# Replacements in a minibinder against a MYLIP-A-like ubiquitin ligase

The site on this target, the E3 ubiquitin-protein ligase MYLIP-A-like from Clupeocephala, mixes aromatic and aliphatic side chains with acids, bases and exposed backbone. A binder has to cover the greasy parts without stranding polar groups away from both water and a partner.

Target sequence: MLCHITRPDSVVMEVDVDQKANGEDCLHKVCRKLGIIEVDYFGLQFCGSKGESLWLNLRNRISQQMDNLAPCRLKLRVKFFVEPHLTLQEQTRGKFDLPYANSVW

Starting binder, a 73-residue minibinder: SEEKERAIEELVEAARRAGLEDLIPRIRAISERIRDVEEAREMLEFIRSNRGDPEAIEAMIKGAYILAKKFSQ

Co-folded model of the target and the binder:
């Protein structure tokens, strides 16, 4: 499955991933090619069927999240909307409403 | 542009108010790579929305700095 990744400098790079690849497989391959070690700061965005920007869910298959796969068009960005895992630790705090929605990504 | 420059100064002030003054030089370095005022406004909105989570703000700034440094051309 061919992916076109738009870099932050607007240059498009190509990566090839397995047809059953999940989002993190693609992200890790992109970061490896770019020499980016700090993978946890970044994510991939795609354009939804209504033109909206959506974060690719890293734990789910790419093919189950996107309608257009020929080619799969993604943008490398800083994760502005990563849920802070430290606030999910239940030390002295009560139960939180945990956002399990994979669509936030 | 004037809008971009104003947004960047608001970004610096928002970081200062969040107690992240040591990141201001990184914010200014990021601003030299930003071509679009909308990106600066997006970062500002994130900081304002996450004032109670300075680790999230710090992570966003550091991630943006890594990209700005990597793609400095």
């Amino acid at each position: 499955m061919l992916c076109h990744i738009t870099r932050p400098d607007s240059v498009v790079m190509e990566v090839d991933v397995d047809q059953k690849a999940n989002g993190e497989d693609c992200l890790h391959k992109v970061c490896r090619k770019l020499g980016i070690i700090e993978v946890d700061y970044f994510g991939l965005q795609f354009c939804g069927s209504k033109g909206e920007s959506l974060w690719l869910n890293l734990r789910n298959r790419i093919s189950q999240q996107m309608d257009n796969l020929a080619p799969c068009r993604l943008k490398l960005r800083v994760k502005f909307f990563v849920e802070p895992h430290l606030t999910l630790q239940e030390q002295t705090r009560g139960k939180f409403d945990l956002p399990y929605a994979n669509s936030v990504w | 542009s004037e809008e971009k420059e104003r947004a960047i100064e608001e970004l610096v002030e928002a970081a200062r108010r969040a107690g992240l003054e040591d990141l201001i030089p990184r914010i200014r370095a990021i601003s030299e790579r930003i071509r679009d005022v909308e990106e600066a406004r997006e970062m500002l909105e994130f900081i304002r929305s996450n004032r109670g989570d300075p680790e999230a703000i710090e992570a966003m700034i550091k991630g943006a700095y890594i990209l700005a440094k990597k793609f400095s051309q």

All structures and binding outcomes here were computed, not measured. Each trial modified the parent, meaning the best design up to that point.

## Trial 1: R35A

R35A was predicted to leave binding about the same, and the parent was kept. Neither arginine nor alanine at this binder loop position touched the target consistently, although the binder shifted.

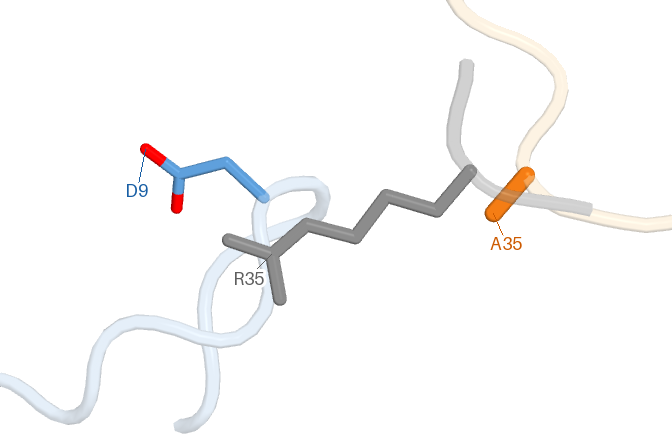
R35A near target Asp9, with the old side chain gray, the new one orange and target residues blue. Throughout, dashed lines are the polar contacts of just the one model drawn; the text follows the consensus of the predictions, so the two can differ.

## Trial 2: F71Q

With F71Q, the binder was predicted to bind far worse. Phe71, in binder helix 4, had rested against target Arg7, Pro8, Asp9 and Leu34. The discarded glutamine variant could not be placed reliably, suggesting that this patch needed nonpolar cover.

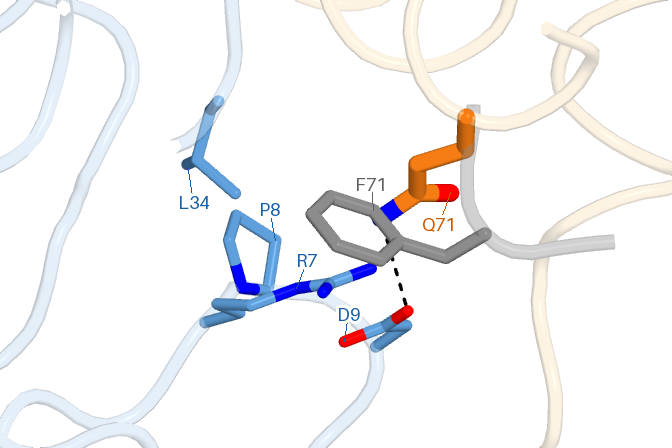
F71Q with target Arg7, Pro8, Asp9 and Leu34.

## Trial 3: A40L+G63A+F71I

A40L+G63A+F71I was predicted to bind far better and became the parent. In helix 4, Ala63 settled against target Tyr41, Phe42 and Val78, which glycine had only grazed; alanine also favors helices. Ile71 stayed against target Arg7 and Asp9, gave up Pro8 and Leu34, and gained a backbone hydrogen bond to Arg7. Position 40 in helix 3 remained off the interface.

The binder moved, bringing its Arg35 against target Asp9 and Ser10, with a backbone hydrogen bond to Pro8. Binder Ala59, Lys62 and Ile66 left target Tyr41. No single replacement could be credited.

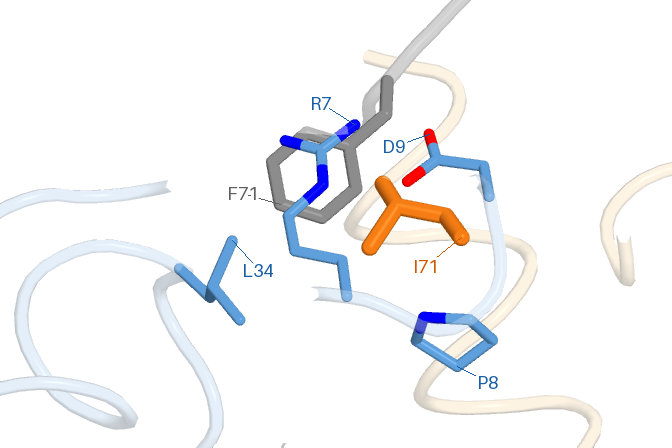
F71I with target Arg7, Pro8, Asp9 and Leu34.

## Trial 4: E39Q

E39Q was predicted to bind far worse and was dropped. Glu39, in binder helix 3, had formed a salt bridge with target Lys75 and leaned on Arg77. Glutamine only brushed target Pro8 and Arg77, and the shifted binder lost contacts with Ser10 and Trp105. Since the two side chains are similar in size, the missing charge was the likely cause.

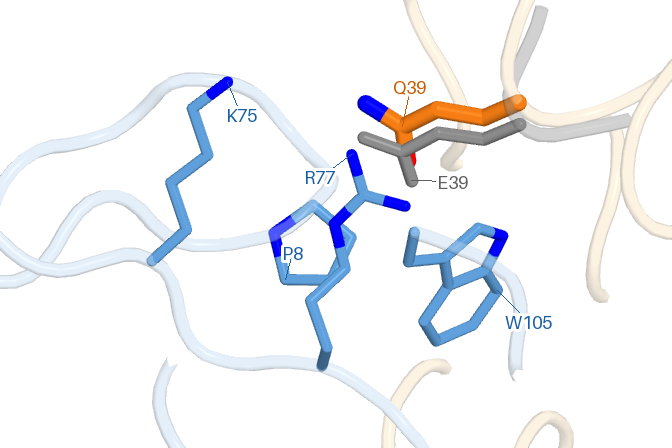
E39Q with target Pro8, Lys75, Arg77 and Trp105.

## Trial 5: I34R+E42R+A64V

Far worse binding was predicted for I34R+E42R+A64V, so the parent stayed. No dependable arrangement of the complex emerged. Binder Glu42 in helix 3 had paired with target Arg77, whereas Ile34 and Ala64 had made only glancing contacts. Repulsion between arginines was plausible, but was not tested alone.

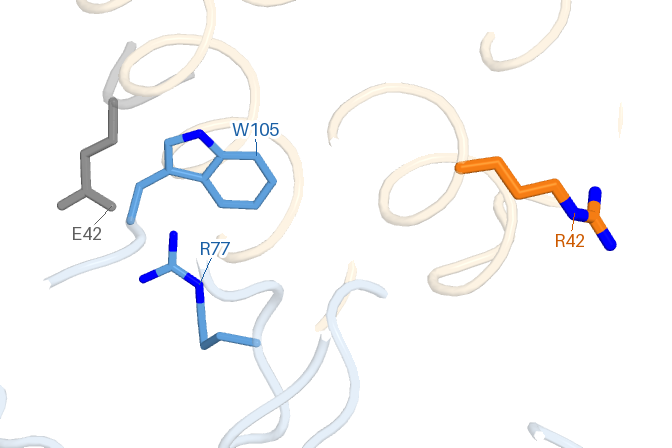
E42R laid onto the parent's pose, with target Arg77 and Trp105.

## Trial 6: R33F

The R33F variant was predicted to bind worse and was set aside. Arg33, in binder helix 2, had made a backbone-to-backbone hydrogen bond with target Asp9; phenylalanine merely skimmed Pro8 and Asp9. The side chain may have influenced where the backbone lay. Elsewhere, binder Ile66 regained target Tyr41, while Glu42 and Met43 left target Trp105.

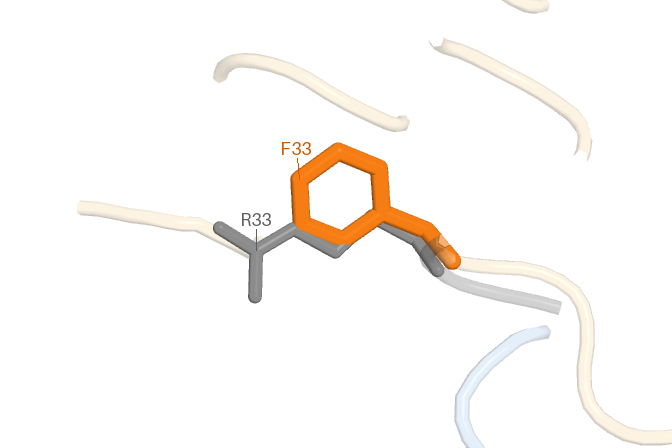
R33F, with no target residue close enough to be drawn.

## Trial 7: A59E

A59E was predicted to bind better and was carried forward. Ala59 in binder helix 4 had had no lasting contact, but glutamate lay against target Tyr41 and hydrogen-bonded to it. That pairing probably helped, since a carboxylate suits the tyrosine hydroxyl. As the binder shifted, its Ile66 also regained Tyr41, and the contacts with target Trp105 were lost.

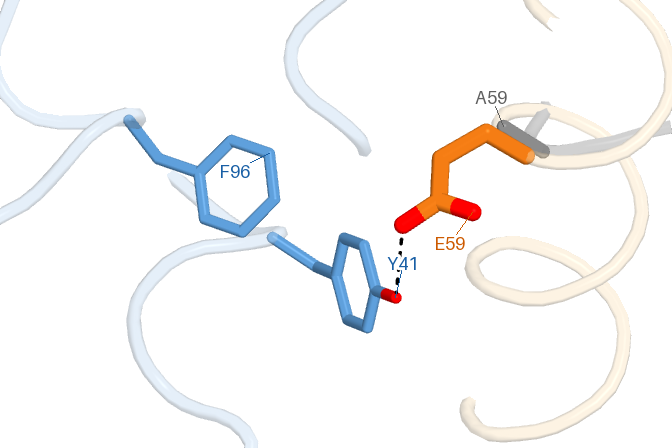
A59E with target Tyr41 and Phe96.

## Trial 8: I66A

I66A was predicted to bind far worse and was not kept. Ile66, in binder helix 4, had covered target Glu38, Tyr41 and Phe42, and alanine held none of them, probably being too short. The binder resettled, gaining some contacts, including Met43 with target Phe80, but losing the hydrogen bond from its Lys70 to the backbone of target Gly35.

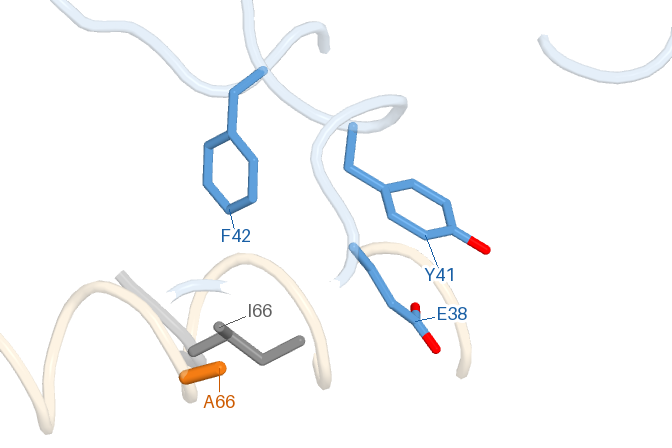
I66A with target Glu38, Tyr41 and Phe42.

## Trial 9: R35K

Predicted binding was essentially unchanged by R35K, and the parent stood. Despite a shift, lysine in this binder loop kept arginine's backbone hydrogen bond to target Pro8 and its contacts with Asp9 and Ser10. Arginine's guanidinium group appeared dispensable.

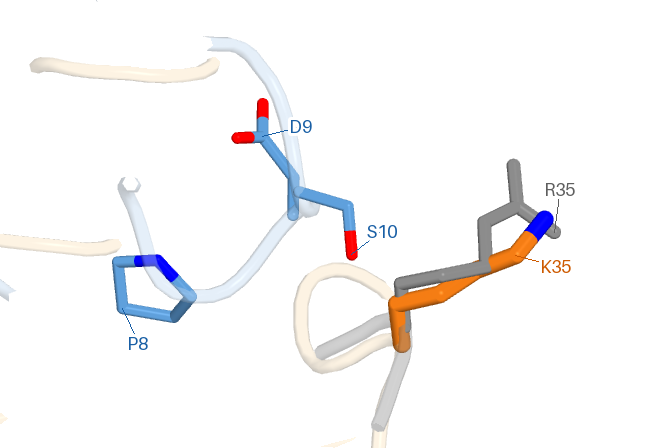
R35K with target Pro8, Asp9 and Ser10.

## Trial 10: N50D

N50D was predicted to bind worse and was dropped. Neither residue at this position in binder helix 3 engaged the target. The binder moved and its Ala63 gained target Phe42, but the contacts did not explain the decline.

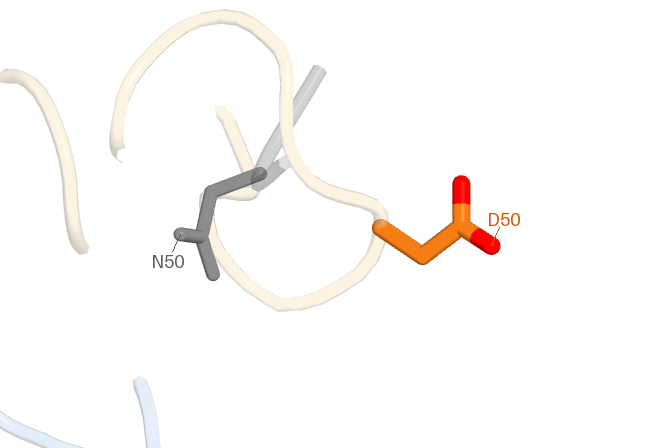
N50D, with the old binder laid onto the new pose and no target residue close enough to be drawn.

## Trial 11: E42V+A56N+I66H

The combination E42V+A56N+I66H was predicted to bind far worse and was discarded. Its position on the target was uncertain. Valine could not reproduce binder Glu42's salt bridge to target Arg77, and histidine put a polar ring where Ile66 had met the target's aromatics. Either might have mattered; binder Ala56 had had no regular partner.

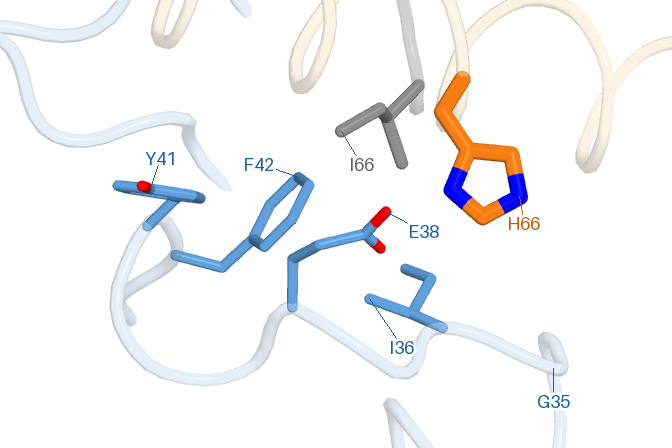
I66H with target Gly35, Ile36, Glu38, Tyr41 and Phe42.

## Trial 12: I34M+E42L+E59W

I34M+E42L+E59W was predicted to bind far worse, leaving the parent in place. Binder Trp59 lay against target Tyr41 and Phe80 without glutamate's hydrogen bond. Leu42 only grazed target Arg77, and Met34, like isoleucine, brushed target Pro8. The displaced binder also lost its Arg33 bond to target Asp9 and its Glu39 bridge to target Lys75. The new aromatic contact apparently did not offset these polar losses.

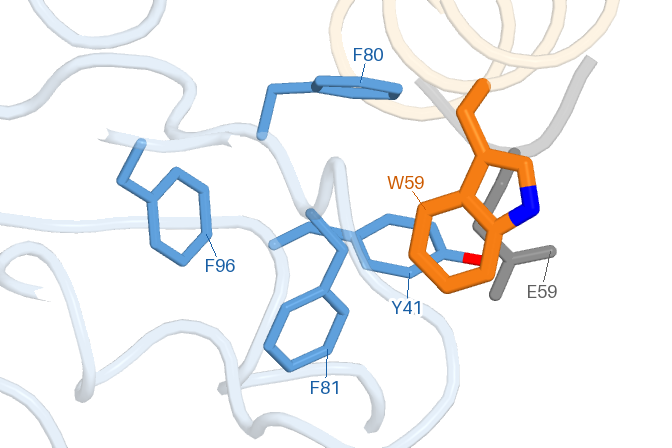
E59W with target Tyr41, Phe80, Phe81 and Phe96.

## Trial 13: I66V

Worse binding was predicted for I66V, which was not retained. Valine in binder helix 4 still met target Glu38 and Phe42 but no longer Tyr41. Together with the larger penalty for alanine, this suggested that isoleucine's full length was useful.

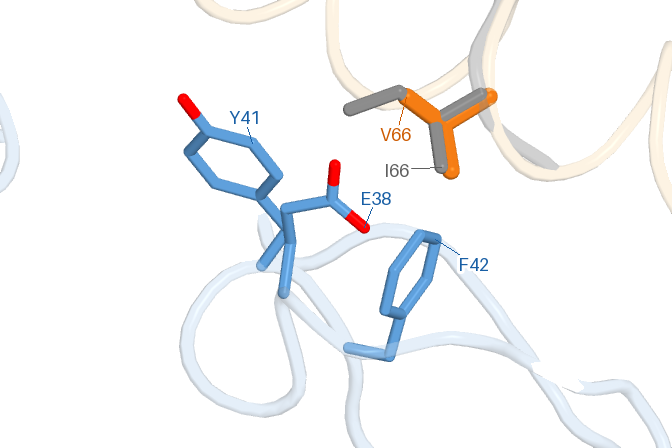
I66V with target Glu38, Tyr41 and Phe42.

## Trial 14: A56S+A63G+L67Y

A56S+A63G+L67Y, all in binder helix 4, was predicted to bind far worse and was dropped. Tyr67 kept leucine's contacts with target Pro8, Phe42 and Leu76, reached Trp105, and hydrogen-bonded to Arg7 and Asp9. Gly63 loosened alanine's hold on target Tyr41 and Val78, and Ser56 brushed target Phe81.

The binder moved toward target Val104 and Trp105, and its Arg33 and Arg35 lost their backbone bonds. Tyrosine's bulk or the missing methyl at 63 could have been responsible.

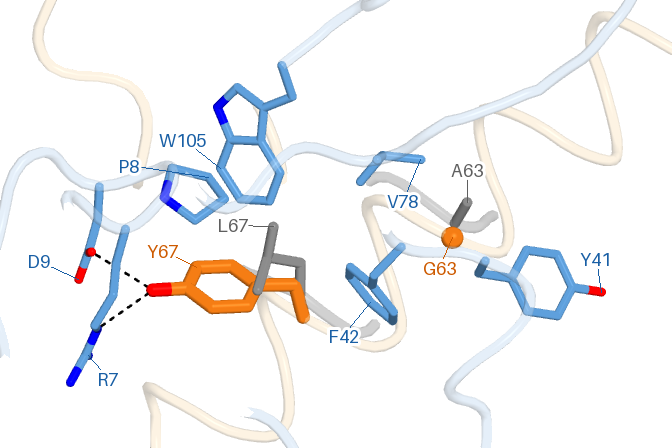
L67Y and A63G with target Arg7, Pro8, Asp9, Tyr41, Phe42, Val78 and Trp105.

## Trial 15: I66R

With I66R, the design was predicted to bind far worse, and the parent was kept. Binder Arg66 formed a salt bridge with target Glu38 but abandoned Tyr41 and Phe42. The binder shifted, loosening its Glu59 from target Tyr41 and its Ala63 from target Val78. A charge pair seemed a poor substitute for nonpolar cover here.

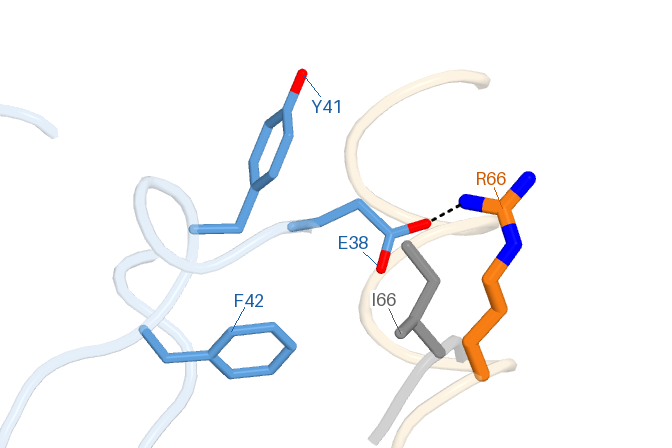
I66R with target Glu38, Tyr41 and Phe42.

## Trial 16: I34T+F46N+L67I

I34T+F46N+L67I was predicted to bind far worse and was set aside. Binder Asn46 in helix 3 met target Phe80 and Phe81 and hydrogen-bonded to the latter's backbone, where phenylalanine had only skimmed Phe80. Ile67 kept leucine's partners and added target Ile36, while Thr34 still grazed target Pro8. However, binder Glu59 and Ile66 no longer lay against target Tyr41, nor Ala63 against target Val78. This slippage may have outweighed the gains, though its source was not isolated.

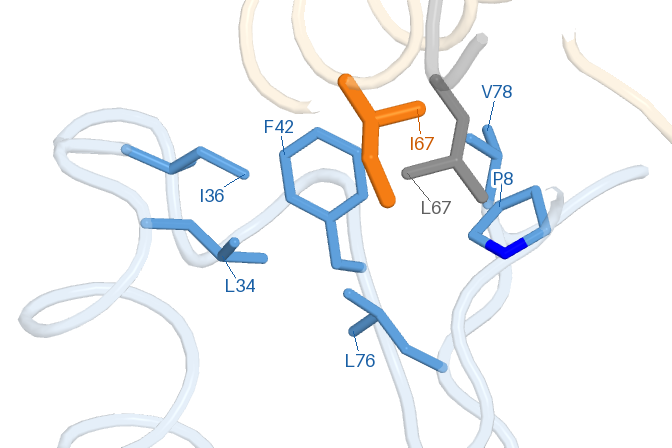
L67I with target Pro8, Leu34, Ile36, Phe42, Leu76 and Val78.

## Trial 17: A64Q

A64Q was predicted to bind better and became the parent. Ala64, in binder helix 4, had scarcely reached target Val78, whereas glutamine rested against it, probably using its methylene groups. The accompanying shift also brought binder Ile71 onto target Pro8.

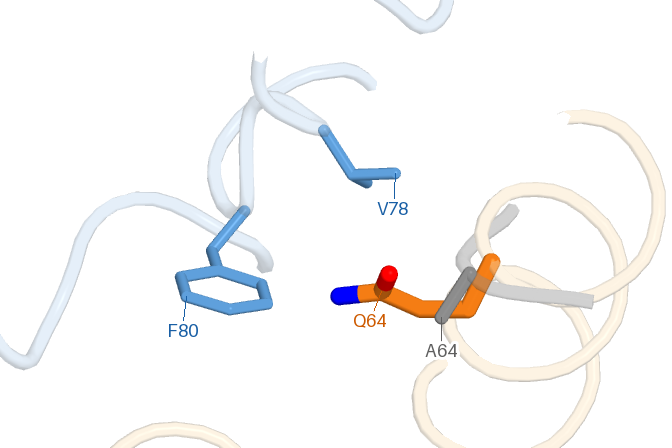
A64Q with target Val78 and Phe80.

## The final design

The best design carried A40L+A59E+G63A+A64Q+F71I. It was predicted to bind far better than the start, with a confidently modelled interface.

Final sequence: SEEKERAIEELVEAARRAGLEDLIPRIRAISERIRDVEELREMLEFIRSNRGDPEAIEEMIKAQYILAKKISQ

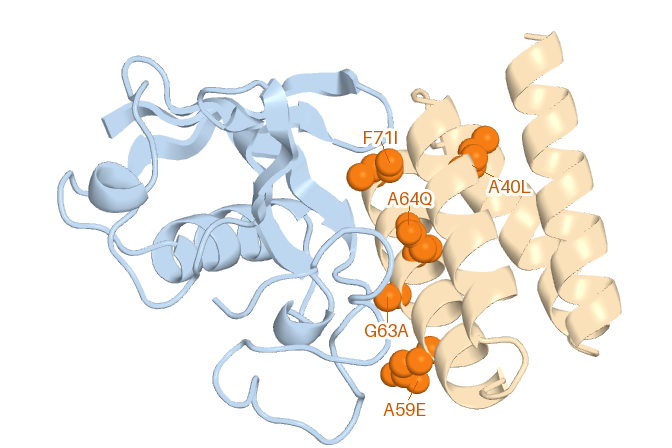
The whole final complex, with the target pale blue, the binder pale orange and side chains that differ from the start as orange spheres.

## What this target wants

The predictions favored a largely nonpolar face on binder helix 4. Ile66 over target Tyr41 and Phe42 had the clearest support, since shorter and charged replacements both fared worse. Ala63 against target Tyr41 and Val78, Leu67 against Pro8 and Phe42, and Ile71 along Arg7 to Asp9 accompanied it, although those exact choices were never tested singly. Gln64 supplied reach to target Val78, and binder Phe46 and Met60 covered target Phe80.

Around this face, the predictions favored glutamate at binder 39 for target Lys75 and Arg77, and at 59 for target Tyr41. Binder Asp36 and Glu42 also paired with target Lys75 and Arg77, respectively, though Glu42 was only replaced in combinations. Backbone hydrogen bonds ran from binder 33 and 35 to target Asp9 and Pro8, with either arginine or lysine serving at 35. Binder Lys70 bonded to the backbone of target Gly35.

The predictions argued against neutralizing binder Glu39, shortening or charging Ile66, and introducing glutamine at 71, phenylalanine at 33 or aspartate at 50. They also disfavored variants that gained new contacts while giving up the backbone bonds or the hold on target Tyr41 and Val78.